Substitutions in a nanobody designed against MutT

The target is the 8-oxo-dGTP pyrophosphatase MutT, a NUDIX family protein from Flavobacteriaceae.

Target sequence: MKTLHIASVAIINPNKELLLVCKKNSEFYQLTGGKMQNGENDIETIIREAKEEIGLEIQPHQLTFLGSHQTKAVNEHNTMVHGYVYWLHLPYFFEPVIANEIDKFVWMNKNNYQEYSWAHLAKELVQPKWLSL

Starting nanobody, numbered sequentially along the chain: QVQLVESGGGLVQAGGSLRLSCTASGRISDDYALAWFRQAPGKEREFLATVIWSTGRTYYMDSVKGRFTISRDKGKNTVYLQMDSLKPEDTAVYYCTAYNRRRPEPLYWGQGTQVTVSS

The predicted pose of the binder on its target:
Amino acid sequence: MKTLHIASVAIINPNKELLLVCKKNSEFYQLTGGKMQNGENDIETIIREAKEEIGLEIQPHQLTFLGSHQTKAVNEHNTMVHGYVYWLHLPYFFEPVIANEIDKFVWMNKNNYQEYSWAHLAKELVQPKWLSL
Amino acid sequence: QVQLVESGGGLVQAGGSLRLSCTASGRISDDYALAWFRQAPGKEREFLATVIWSTGRTYYMDSVKGRFTISRDKGKNTVYLQMDSLKPEDTAVYYCTAYNRRRPEPLYWGQGTQVTVSS
């Protein structure tokens, strides 16, 4: 059993919609984020990944800790994910410029969220907190 | 620096319509969006709608979707807010703002224009 340590951001727009992204060749929607690299802390990882995946330039003070969670990876056998997740509440509507390995995105709302397959970290940690917003 | 000037506010009867304008004094980069906020007495500023400067694509708060329409005219360096089916609850100072859509800040603000909807 191996454990991946990742940092992710739950991005909320002014309508309280949650941004999830989907990688090429996956059906699971996940938070923007990824593995920590080169001595990065979790905030530094989120800033790098958001720019690479969706073209958003986040500042550290805009992030608020949401929580941490350990669950099974959806895309890897015998792999646990230990995720560190932050909130980002945007004061405006944002259009993702998807890049890197990201194929598509969705703004989840209370009417559509059940139509999609959520990665375990997003579903188990973030979805209940997002629904209570 | 971009300076924004709102106009078109005034007194209007409930059910009526009003069109606000916001003219920018400087060049607006294609990385920017322009938006309308409002602030009623005793309340926090409320985001209403935005338009992406480069594409003209629009986004609305659910509370105003269907009644308010945002648009822009790049040639006149101007963004508009068409407000239809106005209610007394729409009474507020309306602000135009500009922001870089790739960075959550900074925002540039206009001075505001008063809209009063009487019953």

Nothing here was measured; all structures and effects on binding are computed predictions.

The first mutant makes two substitutions in the binder's CDR3, Y99H and P104L. Y99 lies against target Y92 and hydrogen bonds to the backbone of target F93, while P104 sits among target L56, Q62, L90 and Y92. Predicted binding is improved, and this becomes the working design. H99 keeps only the Y92 contact. L104 retains proline's neighbors, reaches target L88 and forms a backbone hydrogen bond to Y92. Leucine plausibly fills this largely hydrophobic pocket better, although neither substitution is tested alone.

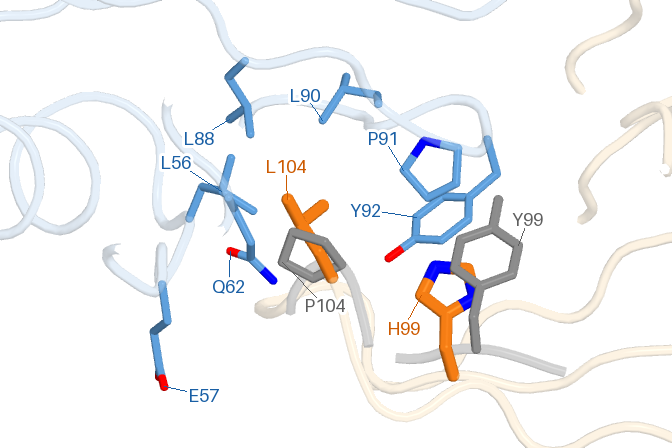
P104L and Y99H near target L56, L88, L90 and Y92, with old side chains gray, new ones orange and target residues blue. Only one of the repeated predictions is pictured each time, with dashes for its possible hydrogen bonds; the text goes by what most predictions agree on, which may be fewer bonds.

E105V replaces a CDR3 glutamate that hydrogen bonds to H61, in a helix of the target. The substitution is predicted to impair binding and is dropped. Valine only grazes target Y92 and has no polar side chain to offer the histidine, which probably explains the cost.

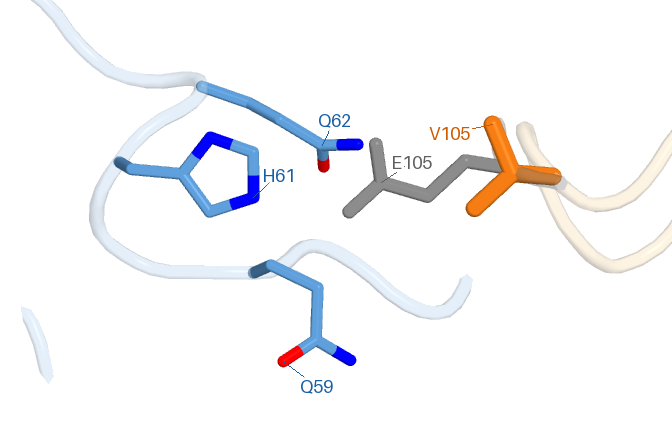
E105V beside target Q59, H61 and Q62.

R57P and Y59R are made together in CDR2. R57 forms a salt bridge with target E95, and Y59 hydrogen bonds to that glutamate while resting against it and target F93. This mutant is expected to be a weaker binder. P57 makes no lasting contact, R59 stays on F93 but pairs with target E17, and binder R101 loses its own salt bridge to E95. The new charge pair apparently cannot replace the network around E95.

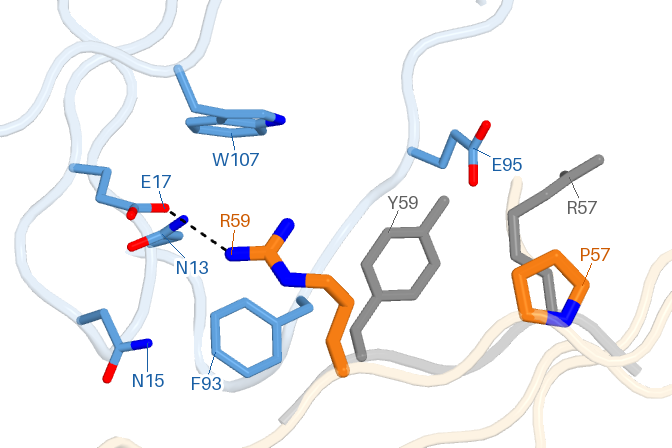
Y59R and R57P with target E17, F93 and E95.

Y59S, L104V and L107V shrink three side chains: the tyrosine on target F93 and E95, the pocket leucine, and a CDR3 leucine touching target Y92. Predicted binding is reduced. S59 keeps F93 but loses E95, V104 gains target I58 but loses Y92, and V107 shifts to target P91. Binder contacts with target N15 also thin out, and the R101 salt bridge goes. Poorer coverage of Y92 and E95 may be responsible, but the blame cannot be divided.

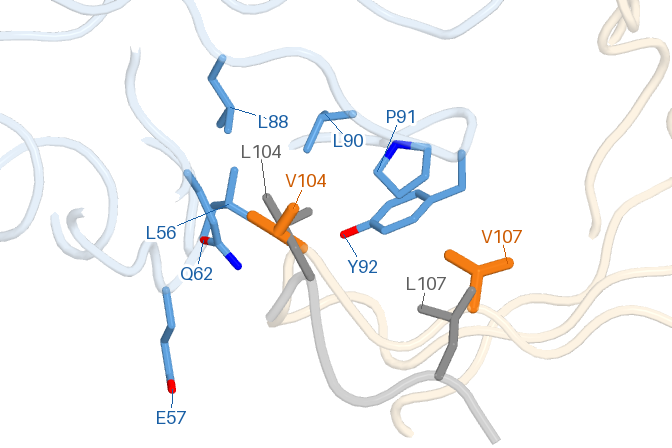
L104V and L107V near target L56, L88, L90, P91 and Y92.

The next mutant combines R57H, Y59F and E105L, altering two residues that bond to target E95 and the one that bonds to target H61. The combination is expected to hurt binding and is set aside. H57 offers E95 a hydrogen bond in place of a salt bridge, F59 packs as tyrosine did but lacks the bonding hydroxyl, and L105 merely brushes target Q62 and Y92. Each weakens or removes a polar interaction, so any could contribute.

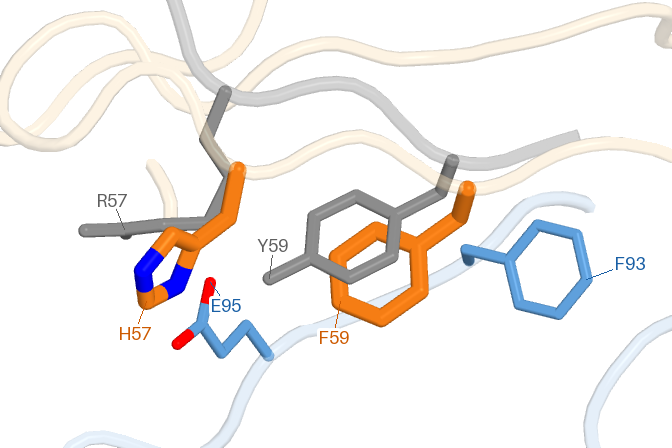
Y59F and R57H beside target F93 and E95.

N100H changes a CDR3 residue with no persistent target contact. It is predicted to be advantageous and joins the working design. The histidine makes no persistent contact either, so the interface does not explain the gain.

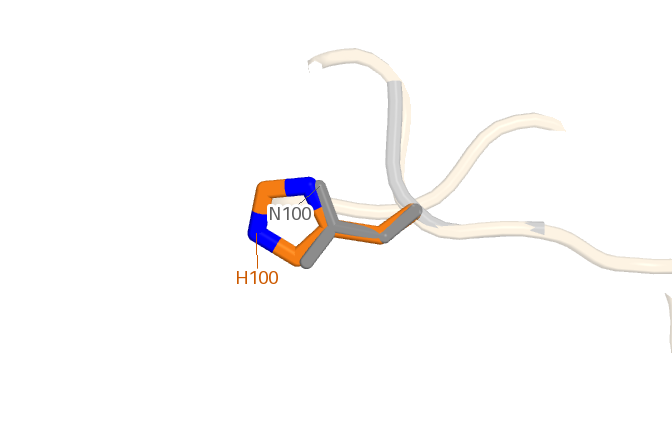
N100H, with no target residue close enough to be drawn.

I52F replaces a CDR2 isoleucine that rests against target E95. Predicted binding is essentially unchanged, and the working design keeps isoleucine. The larger ring reaches target F94 as well as E95, so there seems to be room for it, though the added contact brings no clear benefit by itself.

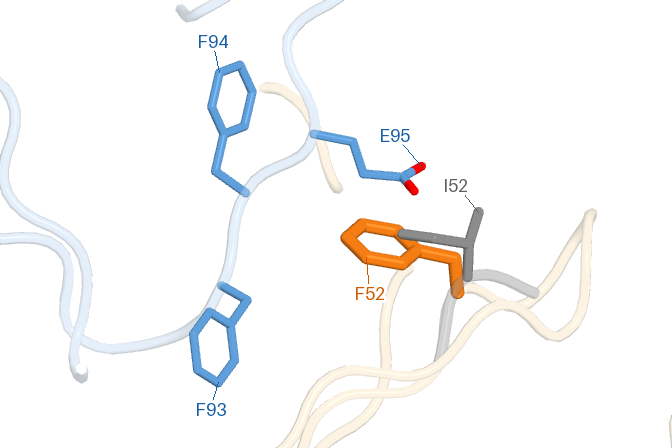
I52F beside target F93, F94 and E95.

Y59K removes the CDR2 tyrosine that lies across target F93 and E95 and hydrogen bonds to the latter. This is predicted to be damaging. Lysine still touches F93 but, despite its positive charge, does not engage E95, and binder D62 no longer packs against target N15. The site seems to prefer a ring with a well-placed hydroxyl to a flexible charged chain.

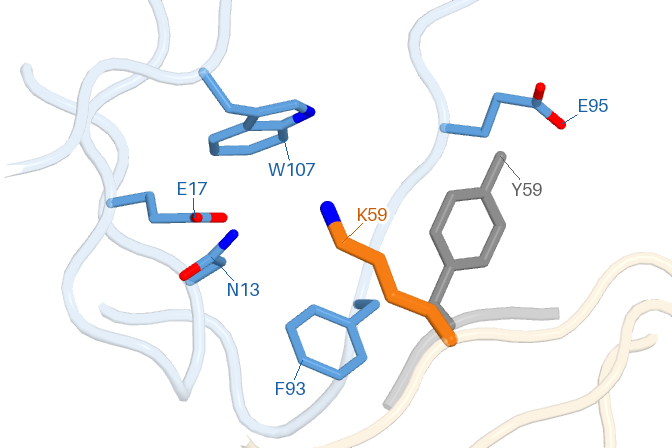
Y59K with target E17, F93 and E95.

R57V and Y59F again alter the binder's partners for target E95, this time alongside L104P, which returns the pocket leucine to proline. Predicted binding is greatly reduced. V57 loses touch with the target, F59 packs without a hydrogen bond, and P104 gives up target L88 and Y92. Proline has no backbone NH to donate, which may be why the bond to Y92 disappears. Weakening both regions at once probably outweighs the contacts that binder M61 and E105 gain with target N15 and Q62, respectively.

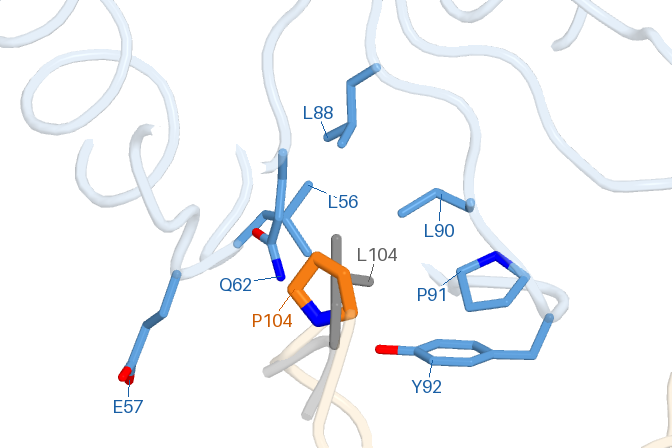
L104P among target L56, Q62, L88, L90 and Y92.

R102G strips the side chain from a CDR3 residue whose backbone hydrogen bonds to the backbone of target E57. It is predicted to be tolerated, with no real gain, and is not carried forward. Glycine makes the same bond, suggesting that the main chain does the work here.

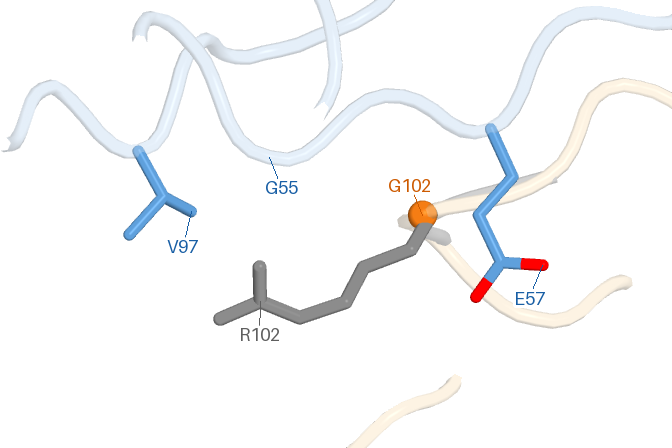
R102G near target G55, E57 and V97.

R103K replaces the CDR3 arginine that lies along target E57, forms a salt bridge with it, and hydrogen bonds through its backbone to target Y92. Predicted binding is about the same, so arginine stays. Lysine preserves the packing and the backbone bond without the salt bridge, which implies that this particular ion pair is dispensable.

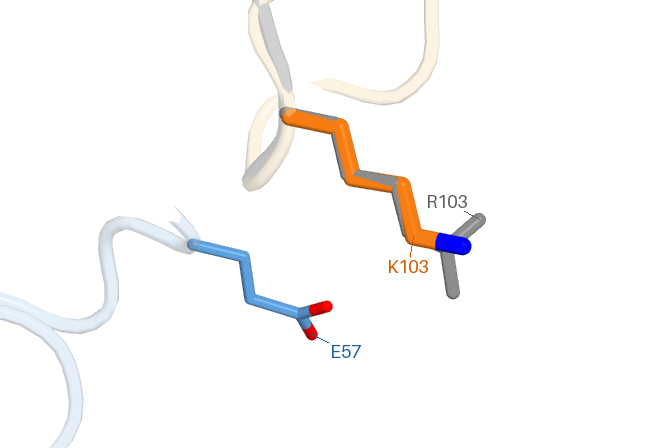
R103K beside target E57.

L104D substitutes for the leucine held among target L56, Q62, L88, L90 and Y92. The mutant is expected to be a much weaker binder. No reliable bound arrangement emerges, so new contacts cannot be described. Burying a carboxylate among leucines would be costly, and that is the likely cause.

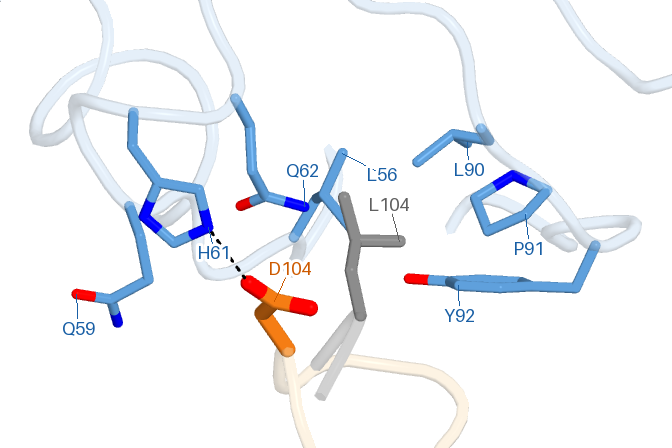
L104D with target L56, Q62, L90, P91 and Y92.

R103M and L104H change the arginine on target E57 and the pocket leucine together. The pair is predicted to impair binding severely. M103 keeps the contacts that lysine kept. H104 hydrogen bonds to target Q62 and touches P91 but loses L56, while binder E105 releases target H61. Since the salt bridge at 103 appeared dispensable, the polar ring in the pocket is the likelier culprit, though it is not isolated.

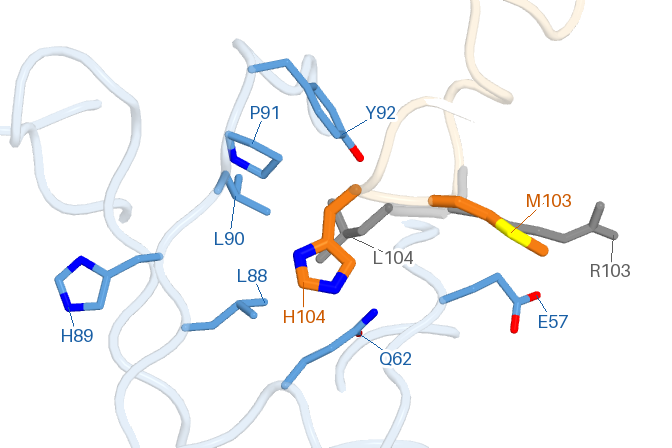
L104H and R103M near target E57, Q62, L88, L90 and Y92.

I52F returns with T58S in CDR2 and R101K in CDR3. Beforehand, I52 touches target E95, T58 has no stable contact, and R101 forms a salt bridge with E95. Together they are predicted to improve binding, and all three enter the working design. F52 again reaches target F94, S58 stays clear of the target, and K101 gives up the salt bridge and only skims F94. Binder T50 now packs against target F93 and hydrogen bonds to its backbone, so CDR2 may be seated more closely. I52F alone was neutral, which points to the other substitutions or to the combination.

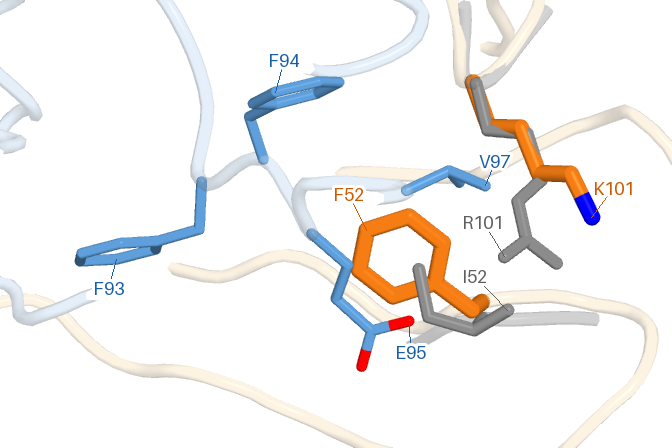
I52F and R101K near target F93, F94, E95 and V97.

L104R replaces the leucine that now contacts target L56, Q62, L88, L90 and P91 and bonds through its backbone to Y92. It is expected to hurt binding badly. As with aspartate, the complex cannot be modelled with confidence. The pocket appears to reject a charge of either sign.

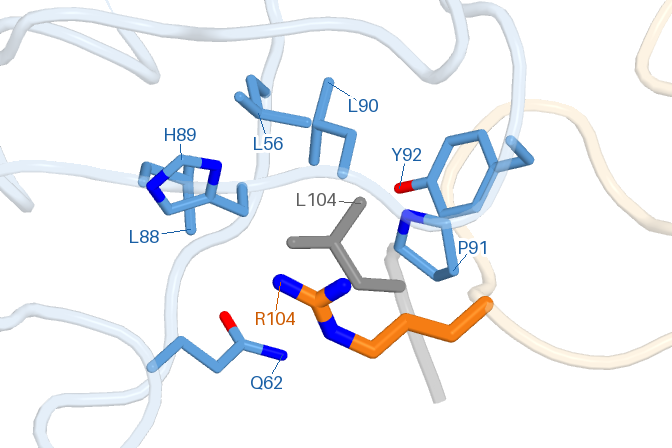
L104R with target L56, Q62, L88, L90 and Y92.

R103P removes the arginine that packs and pairs with target E57. Predicted binding falls sharply. Proline makes only glancing contact with target E57 and Q62, and farther away binder T50 loses target F93 and binder D62 stops packing against target N15. Lysine managed without the salt bridge, so the likelier causes are lost packing and a constrained backbone next to L104.

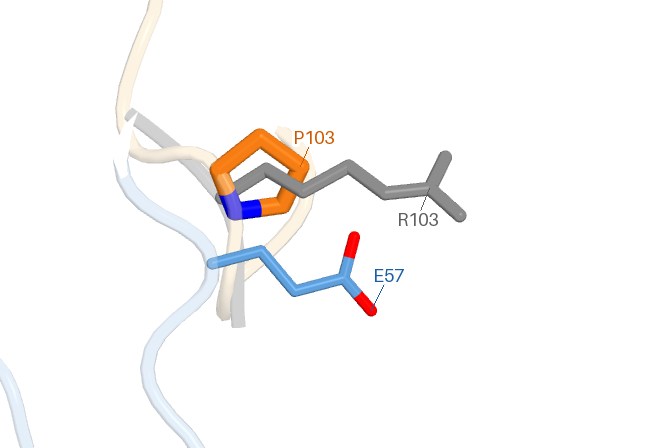
R103P beside target E57.

L104Y puts an aromatic ring in place of the leucine lying against target L56, L88 and L90. This is predicted to be highly damaging. Like histidine, tyrosine hydrogen bonds to target Q62 and misses L56. It also loses the backbone bond to target Y92, while binder T50 and F52 lose target F93 and F94. The ring may be too bulky to settle into the pocket, displacing the rest of the interface.

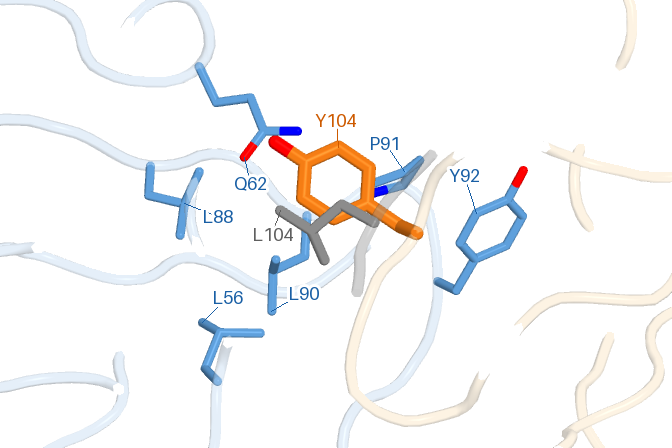
L104Y among target L56, Q62, L88, L90 and Y92.

The best design overall carries I52F, T58S, Y99H, N100H, R101K and P104L. It is expected to be a much stronger binder than the starting nanobody, and its interface is modelled with confidence.

Final sequence: QVQLVESGGGLVQAGGSLRLSCTASGRISDDYALAWFRQAPGKEREFLATVFWSTGRSYYMDSVKGRFTISRDKGKNTVYLQMDSLKPEDTAVYYCTAHHKRRLEPLYWGQGTQVTVSS

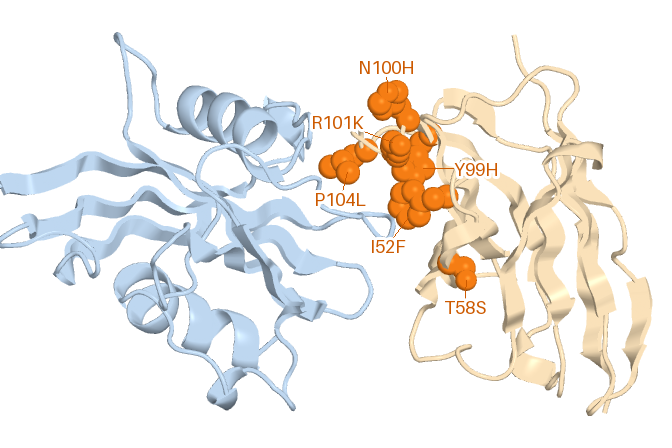
The final complex, with the target pale blue, the binder pale orange and side chains that differ from the start as orange spheres.

The predictions favor, above all, leucine at binder position 104, filling the pocket of target L56, L88 and L90 and bonding through its backbone to Y92. Charged residues and tyrosine there are predicted to be very damaging, and mutants containing histidine, valine or proline also fare worse. Next to it, position 103 suits a long, flexible arginine or lysine along target E57, and proline should be avoided. Position 105 favors glutamate, bonded to target H61, over a hydrophobic residue, while position 102 seems to need only its backbone.

Along the target loop from Y92 to E95, the predictions favor aromatic packing backed by specific polar bonds. Binder F37, F47, H99 and P106 surround Y92, T50 holds F93, and F52 covers F94. Binder Y59 and R57 bond to E95 and are best kept, since every mutant that alters them has reduced predicted binding, although R57 is never changed alone. Binder framework residues Y60, M61 and D62 meet target P14 and N15 and remain untested.